# Fitting a nanobody to the helices and loops of a DjlA domain

How do you grip a surface where greasy side chains sit among negative charges? The site studied here, on a co-chaperone DjlA N-terminal domain-containing protein from Pedobacter, mixes tyrosines and leucines with glutamates and an aspartate. A binder has to cover nonpolar surface without stranding charged groups away from water.

Every structure below is a model, and computation alone decided whether a mutation helped, hurt or left binding unchanged.

Target sequence: MLRRDLITAEIQKLAQVLARIMGLKLEGKLAEADDLLMESLVNNFGITPEELFSSNSSEFEALLTEKEFPAEKLEMLSQFLYSQFDPSVINPRNDSFAEKLYLIYYLLETKHHIINMTNLDRQKLVDQYLNT

Starting nanobody: QVQLVESGGGLVQAGGSLRLSCAASGFTFSRNIMHWYRQAPGKEREWVAAINAGGGSTHYADSVKGRFTISRDNAKNTVYLQMNSLKPEDTAVYYCNVAVKVGEYSREHYWGQGTQVTVSS

Co-folded model of the target and the binder:
Amino acid sequence: MLRRDLITAEIQKLAQVLARIMGLKLEGKLAEADDLLMESLVNNFGITPEELFSSNSSEFEALLTEKEFPAEKLEMLSQFLYSQFDPSVINPRNDSFAEKLYLIYYLLETKHHIINMTNLDRQKLVDQYLNT
Amino acid sequence: QVQLVESGGGLVQAGGSLRLSCAASGFTFSRNIMHWYRQAPGKEREWVAAINAGGGSTHYADSVKGRFTISRDNAKNTVYLQMNSLKPEDTAVYYCNVAVKVGEYSREHYWGQGTQVTVSS
């Protein structure tokens, strides 16, 4: 069980990385934003590109269970993945983001009891992408 | 049982055209995104094109943009790939693919047997 002050410090550092990713996107530096996302997934979440893009939902759920992320860190993971999700483009990469995001929002709601308008709206958008 | 059956491949001269078809059964075709992939000898399978369930949104790998067109006929449960201005590097086995929901939040990927496209120089 992680101490609350250590979790808060980690979440603050992750938020700074996310802001950097979003800033790179706004500058049109999409490759750099992607590289930073992938680096952060490995270094901070222990999730490799292969685990993200080549796993099915059951395998990814098992991975998340093994990691035992606090609710706040799982929510931050959803924000990282959403930062690179583009519902206007259909390709295998976006499919993987959508599949993993839907699972994460489901777990946040059902296992961690986190319900907010942002996650509900994003889950709906992801669901529409997957089912239309 | 999900089935995907590709057809329409063959031998064609560079600059020529082919139209591939993929007949689908065993799932609700009209509710699923359809993809085309290809695999050249000795290479990994690569994505080529996607079309949304309704057919109104299409997407392509950079290597085929402007030359290939994906379309679908939901009444016939069939997705198509019109390939124009073919190049020798388009030589590959072409596969259609679908991810079908099998659980509350899980999907399984299904593949056809593939159809061979050979573009001679």

Residues are numbered sequentially along each chain, without an antibody numbering scheme.

## CDR1 and the target's C-terminal end

The first design changed the binder's isoleucine 33 to proline, and it ranked lower than the start. This CDR1 isoleucine lay against the target's Ile90 and Tyr129, while the proline variant could not be placed reliably. Proline has less reach and constrains the backbone, and either could have disturbed the fit.

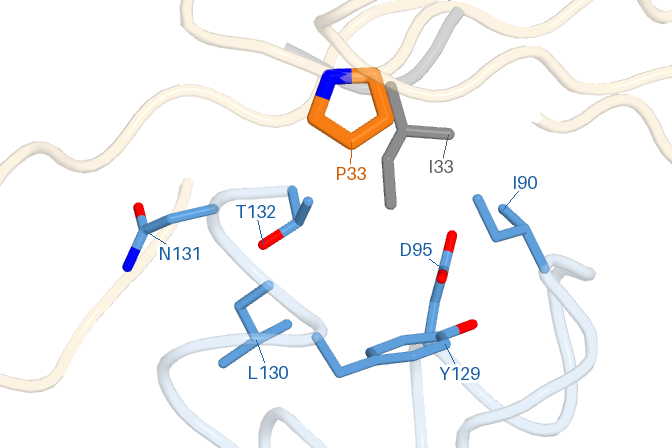
Isoleucine 33 to proline near target Ile90 and Tyr129, with the old side chain gray, the new one orange and target residues blue. In every panel, a dashed line is a polar contact in that particular model; the discussion ignores those that don't recur across predictions.

Mutating the binder's arginine 31 to glutamate was predicted to impair binding. Arg31 had only grazed the target's Asn131, yet the variant had no trustworthy binding mode. So faint a contact does not explain this, though an added negative charge may be unwelcome near an acidic surface.

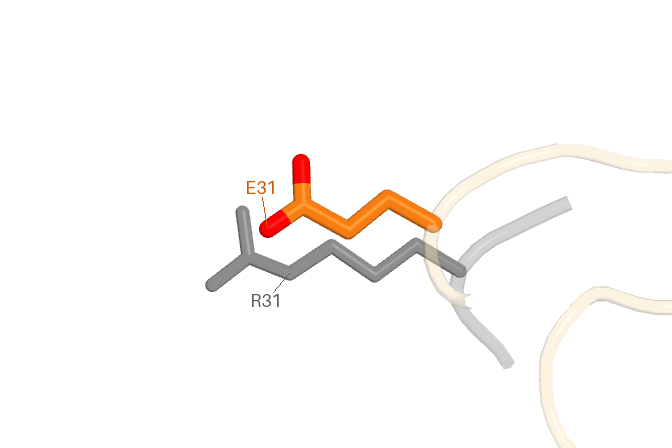
Arginine 31 to glutamate, with no target residue close enough to be drawn.

## CDR3 against the helices

With the binder's arginine 107 changed to phenylalanine, the modelled interaction got much stronger. The arginine had touched the target's Glu99 and Leu130, hydrogen bonding to Asn131 and the Leu130 backbone. Phenylalanine gave up those bonds but added contact with the target's Tyr102 and Thr132, and its backbone hydrogen bonded to target Ser57.

Elsewhere, binder Lys101 engaged target Tyr102 and the backbone of binder Arg31 bonded to target Asn131, while binder Ala53 lost its packing against target Thr132. A flat, nonpolar ring apparently suited this spot better than a flexible cation. This became the best design so far.

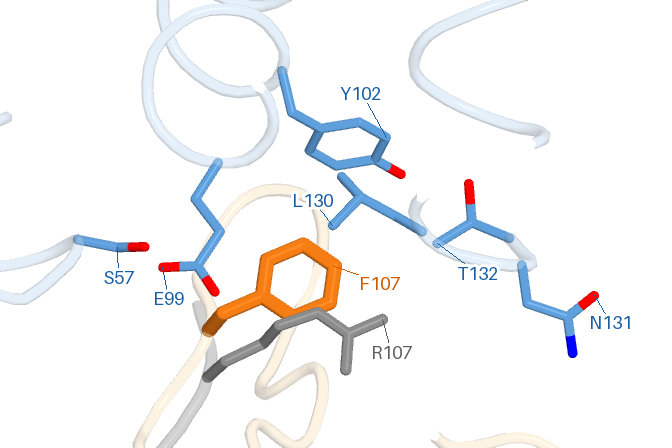
Arginine 107 to phenylalanine among target Ser57, Glu99, Tyr102, Leu130, Asn131 and Thr132.

On that background, the binder's tyrosine 105 to arginine ranked higher and was carried forward. The tyrosine had hydrogen bonded to the target's Glu61 and also rested against its Tyr102, Leu103 and Tyr106. Arginine let go of Tyr102, kept the other contacts and formed a salt bridge with Glu61, while binder Glu108 gained a hydrogen bond to target Ser58. Arginine probably fitted because its carbon stem could cover nonpolar surface while its tip paired with the acid.

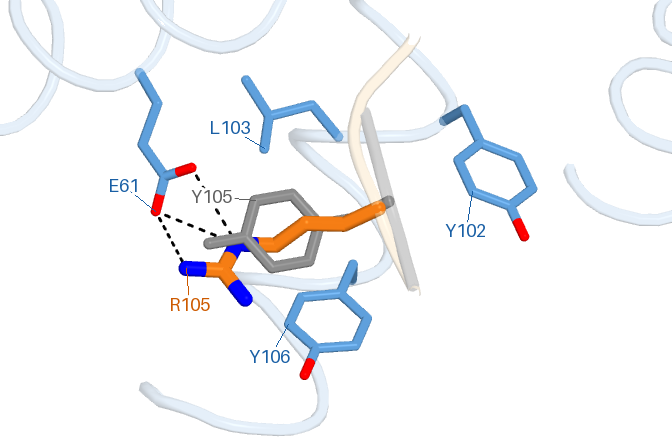
Tyrosine 105 to arginine beside target Glu61, Tyr102, Leu103 and Tyr106.

The binder's phenylalanine 107 to leucine ranked far worse than the best design so far. The ring had nestled among the target's Glu99, Tyr102, Leu130 and Thr132, but leucine yielded no dependable model of the complex. Hydrophobicity alone was evidently not enough, which suggests that the ring's size or flatness mattered.

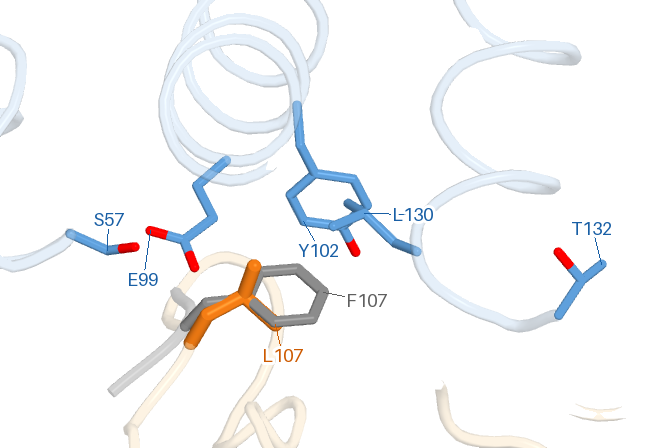
Phenylalanine 107 to leucine, shown with target Glu99, Tyr102, Leu130 and Thr132.

Changing the binder's arginine 105 to phenylalanine was predicted to be deleterious. The ring still touched the target's Glu61, Leu103 and Tyr106, but the salt bridge was gone, along with hydrogen bonds from neighboring binder residues to target Asn56 and Ser57. With both aromatic options ranking below arginine, charge pairing looked like the advantage here.

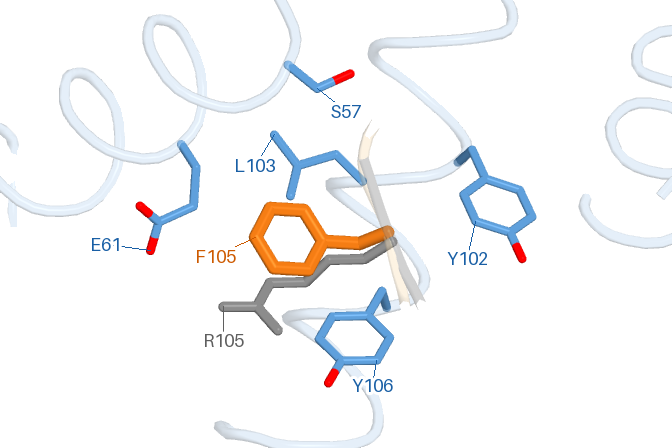
Arginine 105 to phenylalanine near target Glu61, Leu103 and Tyr106.

## The CDR1 and CDR2 side

Shortening the binder's isoleucine 33 to valine made the modelled interaction much weaker. Isoleucine had spanned the target's Ile90 and Tyr129, whereas the valine design had no reliable placement. The two side chains differ by a single carbon, so the fit here may be very exact.

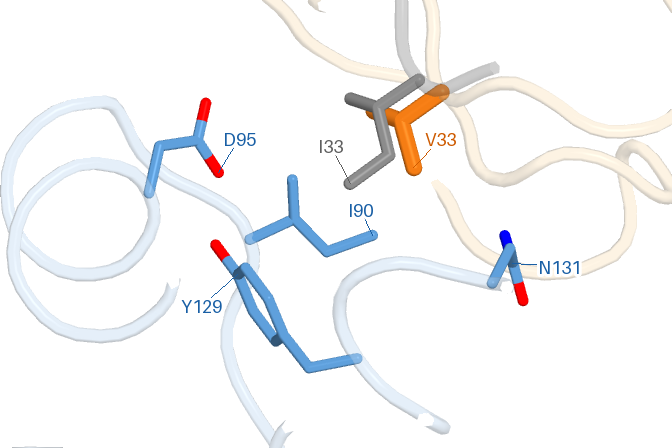
Isoleucine 33 to valine next to target Ile90 and Tyr129.

In CDR2, the binder's alanine 53 to leucine ranked far lower. Alanine had only brushed the target's Asn131, and with leucine the complex could not be modelled with confidence. Crowding is a plausible cause, since a light contact need not mean there is room to spare.

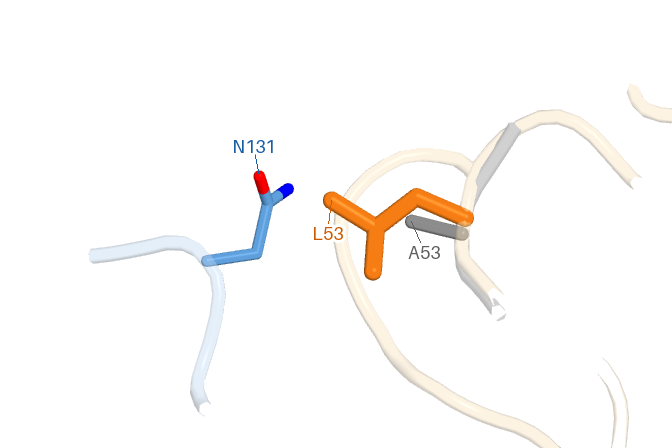
Alanine 53 to leucine near target Asn131, with the variant laid onto the earlier design's pose.

## Along CDR3

The binder's serine 106 to glycine was predicted to be neutral and was not kept. Serine had skimmed the target's Ser57, Ser58 and Glu61. Glycine retained only a trace of contact with Ser57, while the backbone of binder His109 gained a hydrogen bond to target Asn56. The serine side chain seemed to contribute little.

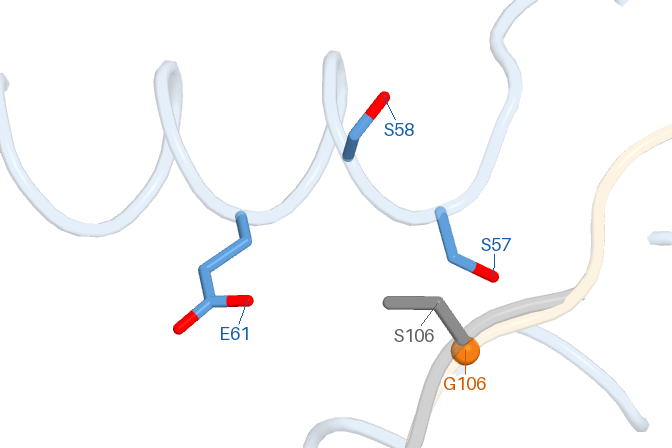
Serine 106 to glycine beside target Ser57, Ser58 and Glu61.

Replacing the binder's histidine 109 with glutamate was predicted to impair binding severely. Histidine had leaned on the target's Glu99 and hydrogen bonded to it, and the variant gave no credible arrangement of the two proteins. The mutation likely swapped a hydrogen bond donor for a charge that Glu99 would repel.

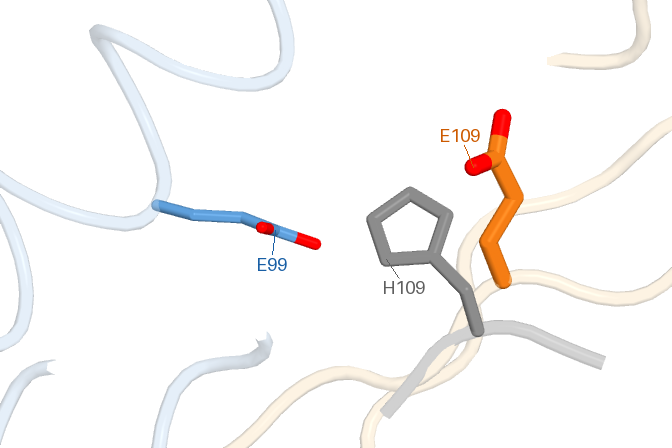
Histidine 109 to glutamate, shown with target Glu99.

The design with the binder's lysine 101 changed to threonine ranked worse. Lysine had lain along the target's Tyr102 and hydrogen bonded to it, whereas threonine only glanced off target Thr132. Framework Tyr37 of the binder also lost contact with target Pro92. The loss of length, of positive charge or of both may have been responsible.

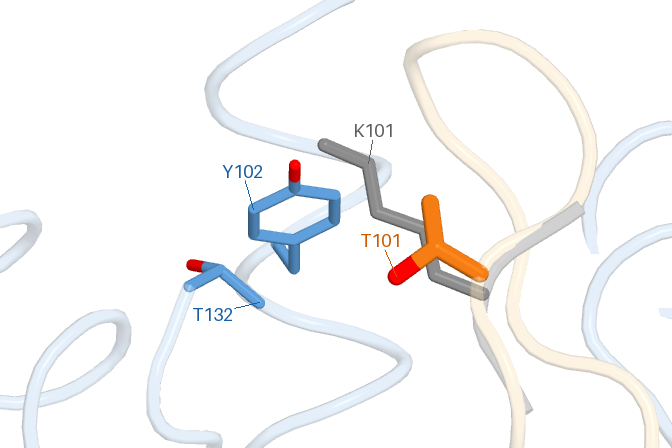
Lysine 101 to threonine near target Tyr102 and Thr132.

## Positions 33 and 101

The binder's isoleucine 33 to methionine ranked far lower. In place of isoleucine's contacts with the target's Ile90 and Tyr129, there was again no dependable complex. Methionine is nonpolar too, but longer and unbranched. Together with proline and valine, it suggested that this position depended on isoleucine's particular shape.

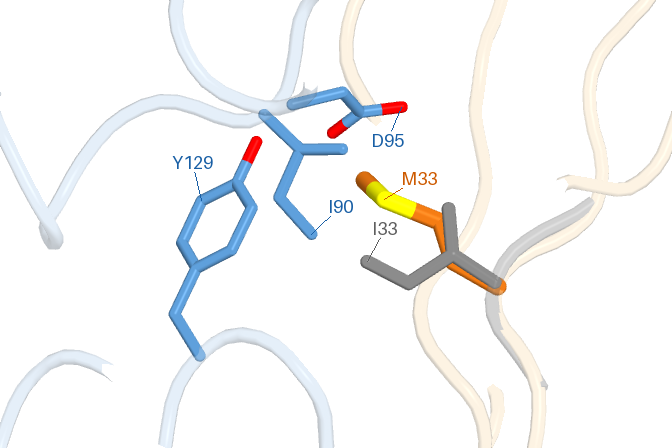
Isoleucine 33 to methionine near target Ile90 and Tyr129, with the variant laid onto the earlier design's pose.

Swapping the binder's lysine 101 for arginine left predicted binding about the same, and lysine stayed. Arginine lacked lysine's hydrogen bond to the target's Tyr102, making only faint contact with that residue and Thr132. The bond therefore looked dispensable. A long, positively charged side chain, which threonine had not supplied, may have been what counted.

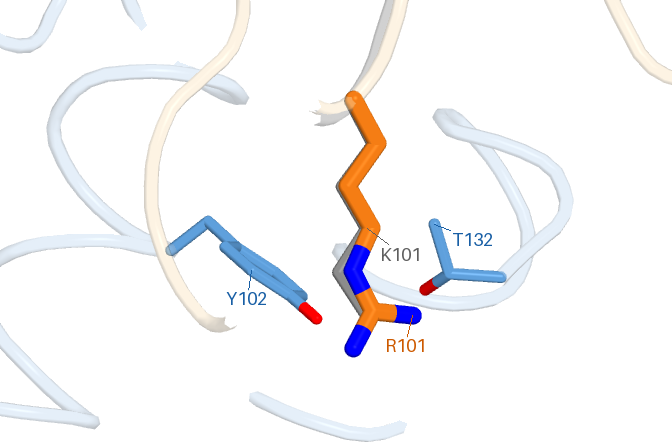
Lysine 101 to arginine alongside target Tyr102 and Thr132.

## Around the edges of the interface

Mutating the binder's serine 106 to leucine was predicted to be beneficial. Where serine had hardly reached the target's Ser57, Ser58 and Glu61, leucine settled against them. Binder His59 gained a hydrogen bond to the backbone of target Ile90, although binder Phe107 and Glu108 lost some of theirs. Covering more of the helix surface apparently outweighed those losses, and this became the best design so far.

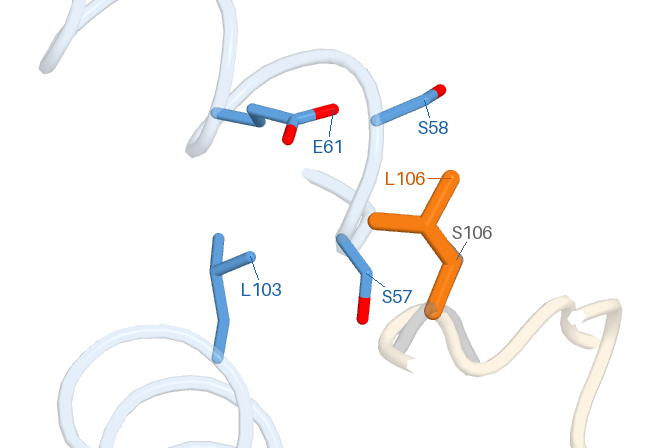
Serine 106 to leucine, shown with target Ser57, Ser58, Glu61 and Leu103.

Back in CDR1, the binder's serine 30 to alanine made no real difference to the ranking and was not adopted. Both residues merely brushed the target's Asn131, so the hydroxyl probably did little. Small gains elsewhere, including a restored hydrogen bond from binder Glu108 to target Ser58, brought no net advantage.

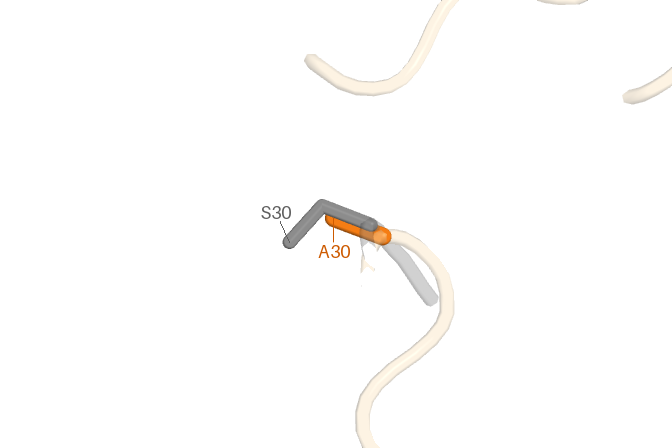
Serine 30 to alanine, with no target residue near enough to be drawn.

When the binder's leucine 106 became methionine, the modelled interaction got weaker. Both side chains lay against the target's Ser57, Ser58 and Glu61, so the contacts do not explain the difference. Methionine's greater flexibility might have made it costlier to hold in place.

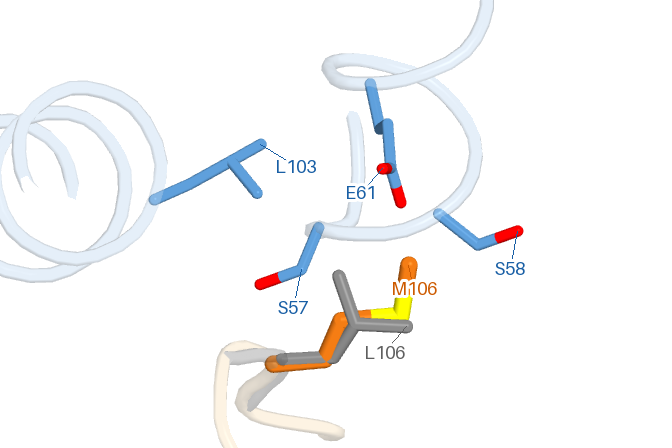
Leucine 106 to methionine beside target Ser57, Ser58 and Glu61.

In CDR2, the binder's asparagine 52 to arginine ranked lower. Asparagine had been in only slight contact with the target's Ile90. Arginine pressed against it and hydrogen bonded to the backbone of target Pro87 and Tyr129, but binder Ile33 lost its contact with Tyr129. The new bonds may have come at the expense of that sensitive packing.

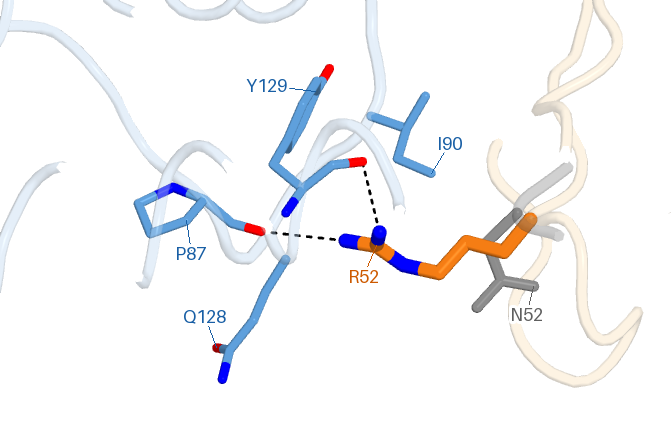
Asparagine 52 to arginine among target Pro87, Ile90, Gln128 and Tyr129.

## What this target wants from a binder

The best design overall carried three adjacent CDR3 mutations: tyrosine 105 to arginine, serine 106 to leucine and arginine 107 to phenylalanine. It ranked far higher than the start, and its interface was predicted with confidence.

Final nanobody: QVQLVESGGGLVQAGGSLRLSCAASGFTFSRNIMHWYRQAPGKEREWVAAINAGGGSTHYADSVKGRFTISRDNAKNTVYLQMNSLKPEDTAVYYCNVAVKVGERLFEHYWGQGTQVTVSS

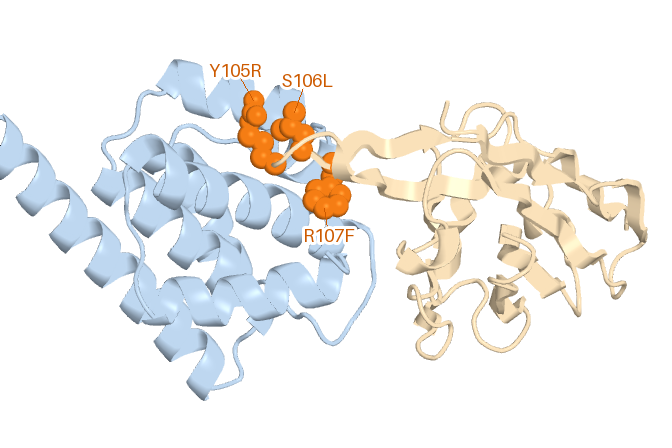
The final complex, with the target pale blue, the binder pale orange and the side chains that differ from the start as orange spheres.

In CDR3, the predictions favor an aromatic ring at binder position 107 against the target's Tyr102 and Leu130, arginine at 105 to pair with target Glu61, and leucine at 106 to cover target Ser57 and Ser58. They also favor a long cation at binder position 101 and keeping binder His109 as a partner for target Glu99.

Across the interface, they favor isoleucine at binder position 33, against the target's Ile90 and Tyr129. The binder's His35 bonded to target Asp95, and its Trp47, Ala50 and His59 covered the target's stretch from Val89 to Pro92, though none of these was varied.

The predictions argue against glutamate at binder positions 31 and 109, bulky replacements at 52 and 53, and assuming that one nonpolar side chain can stand in for another at 33, 106 or 107.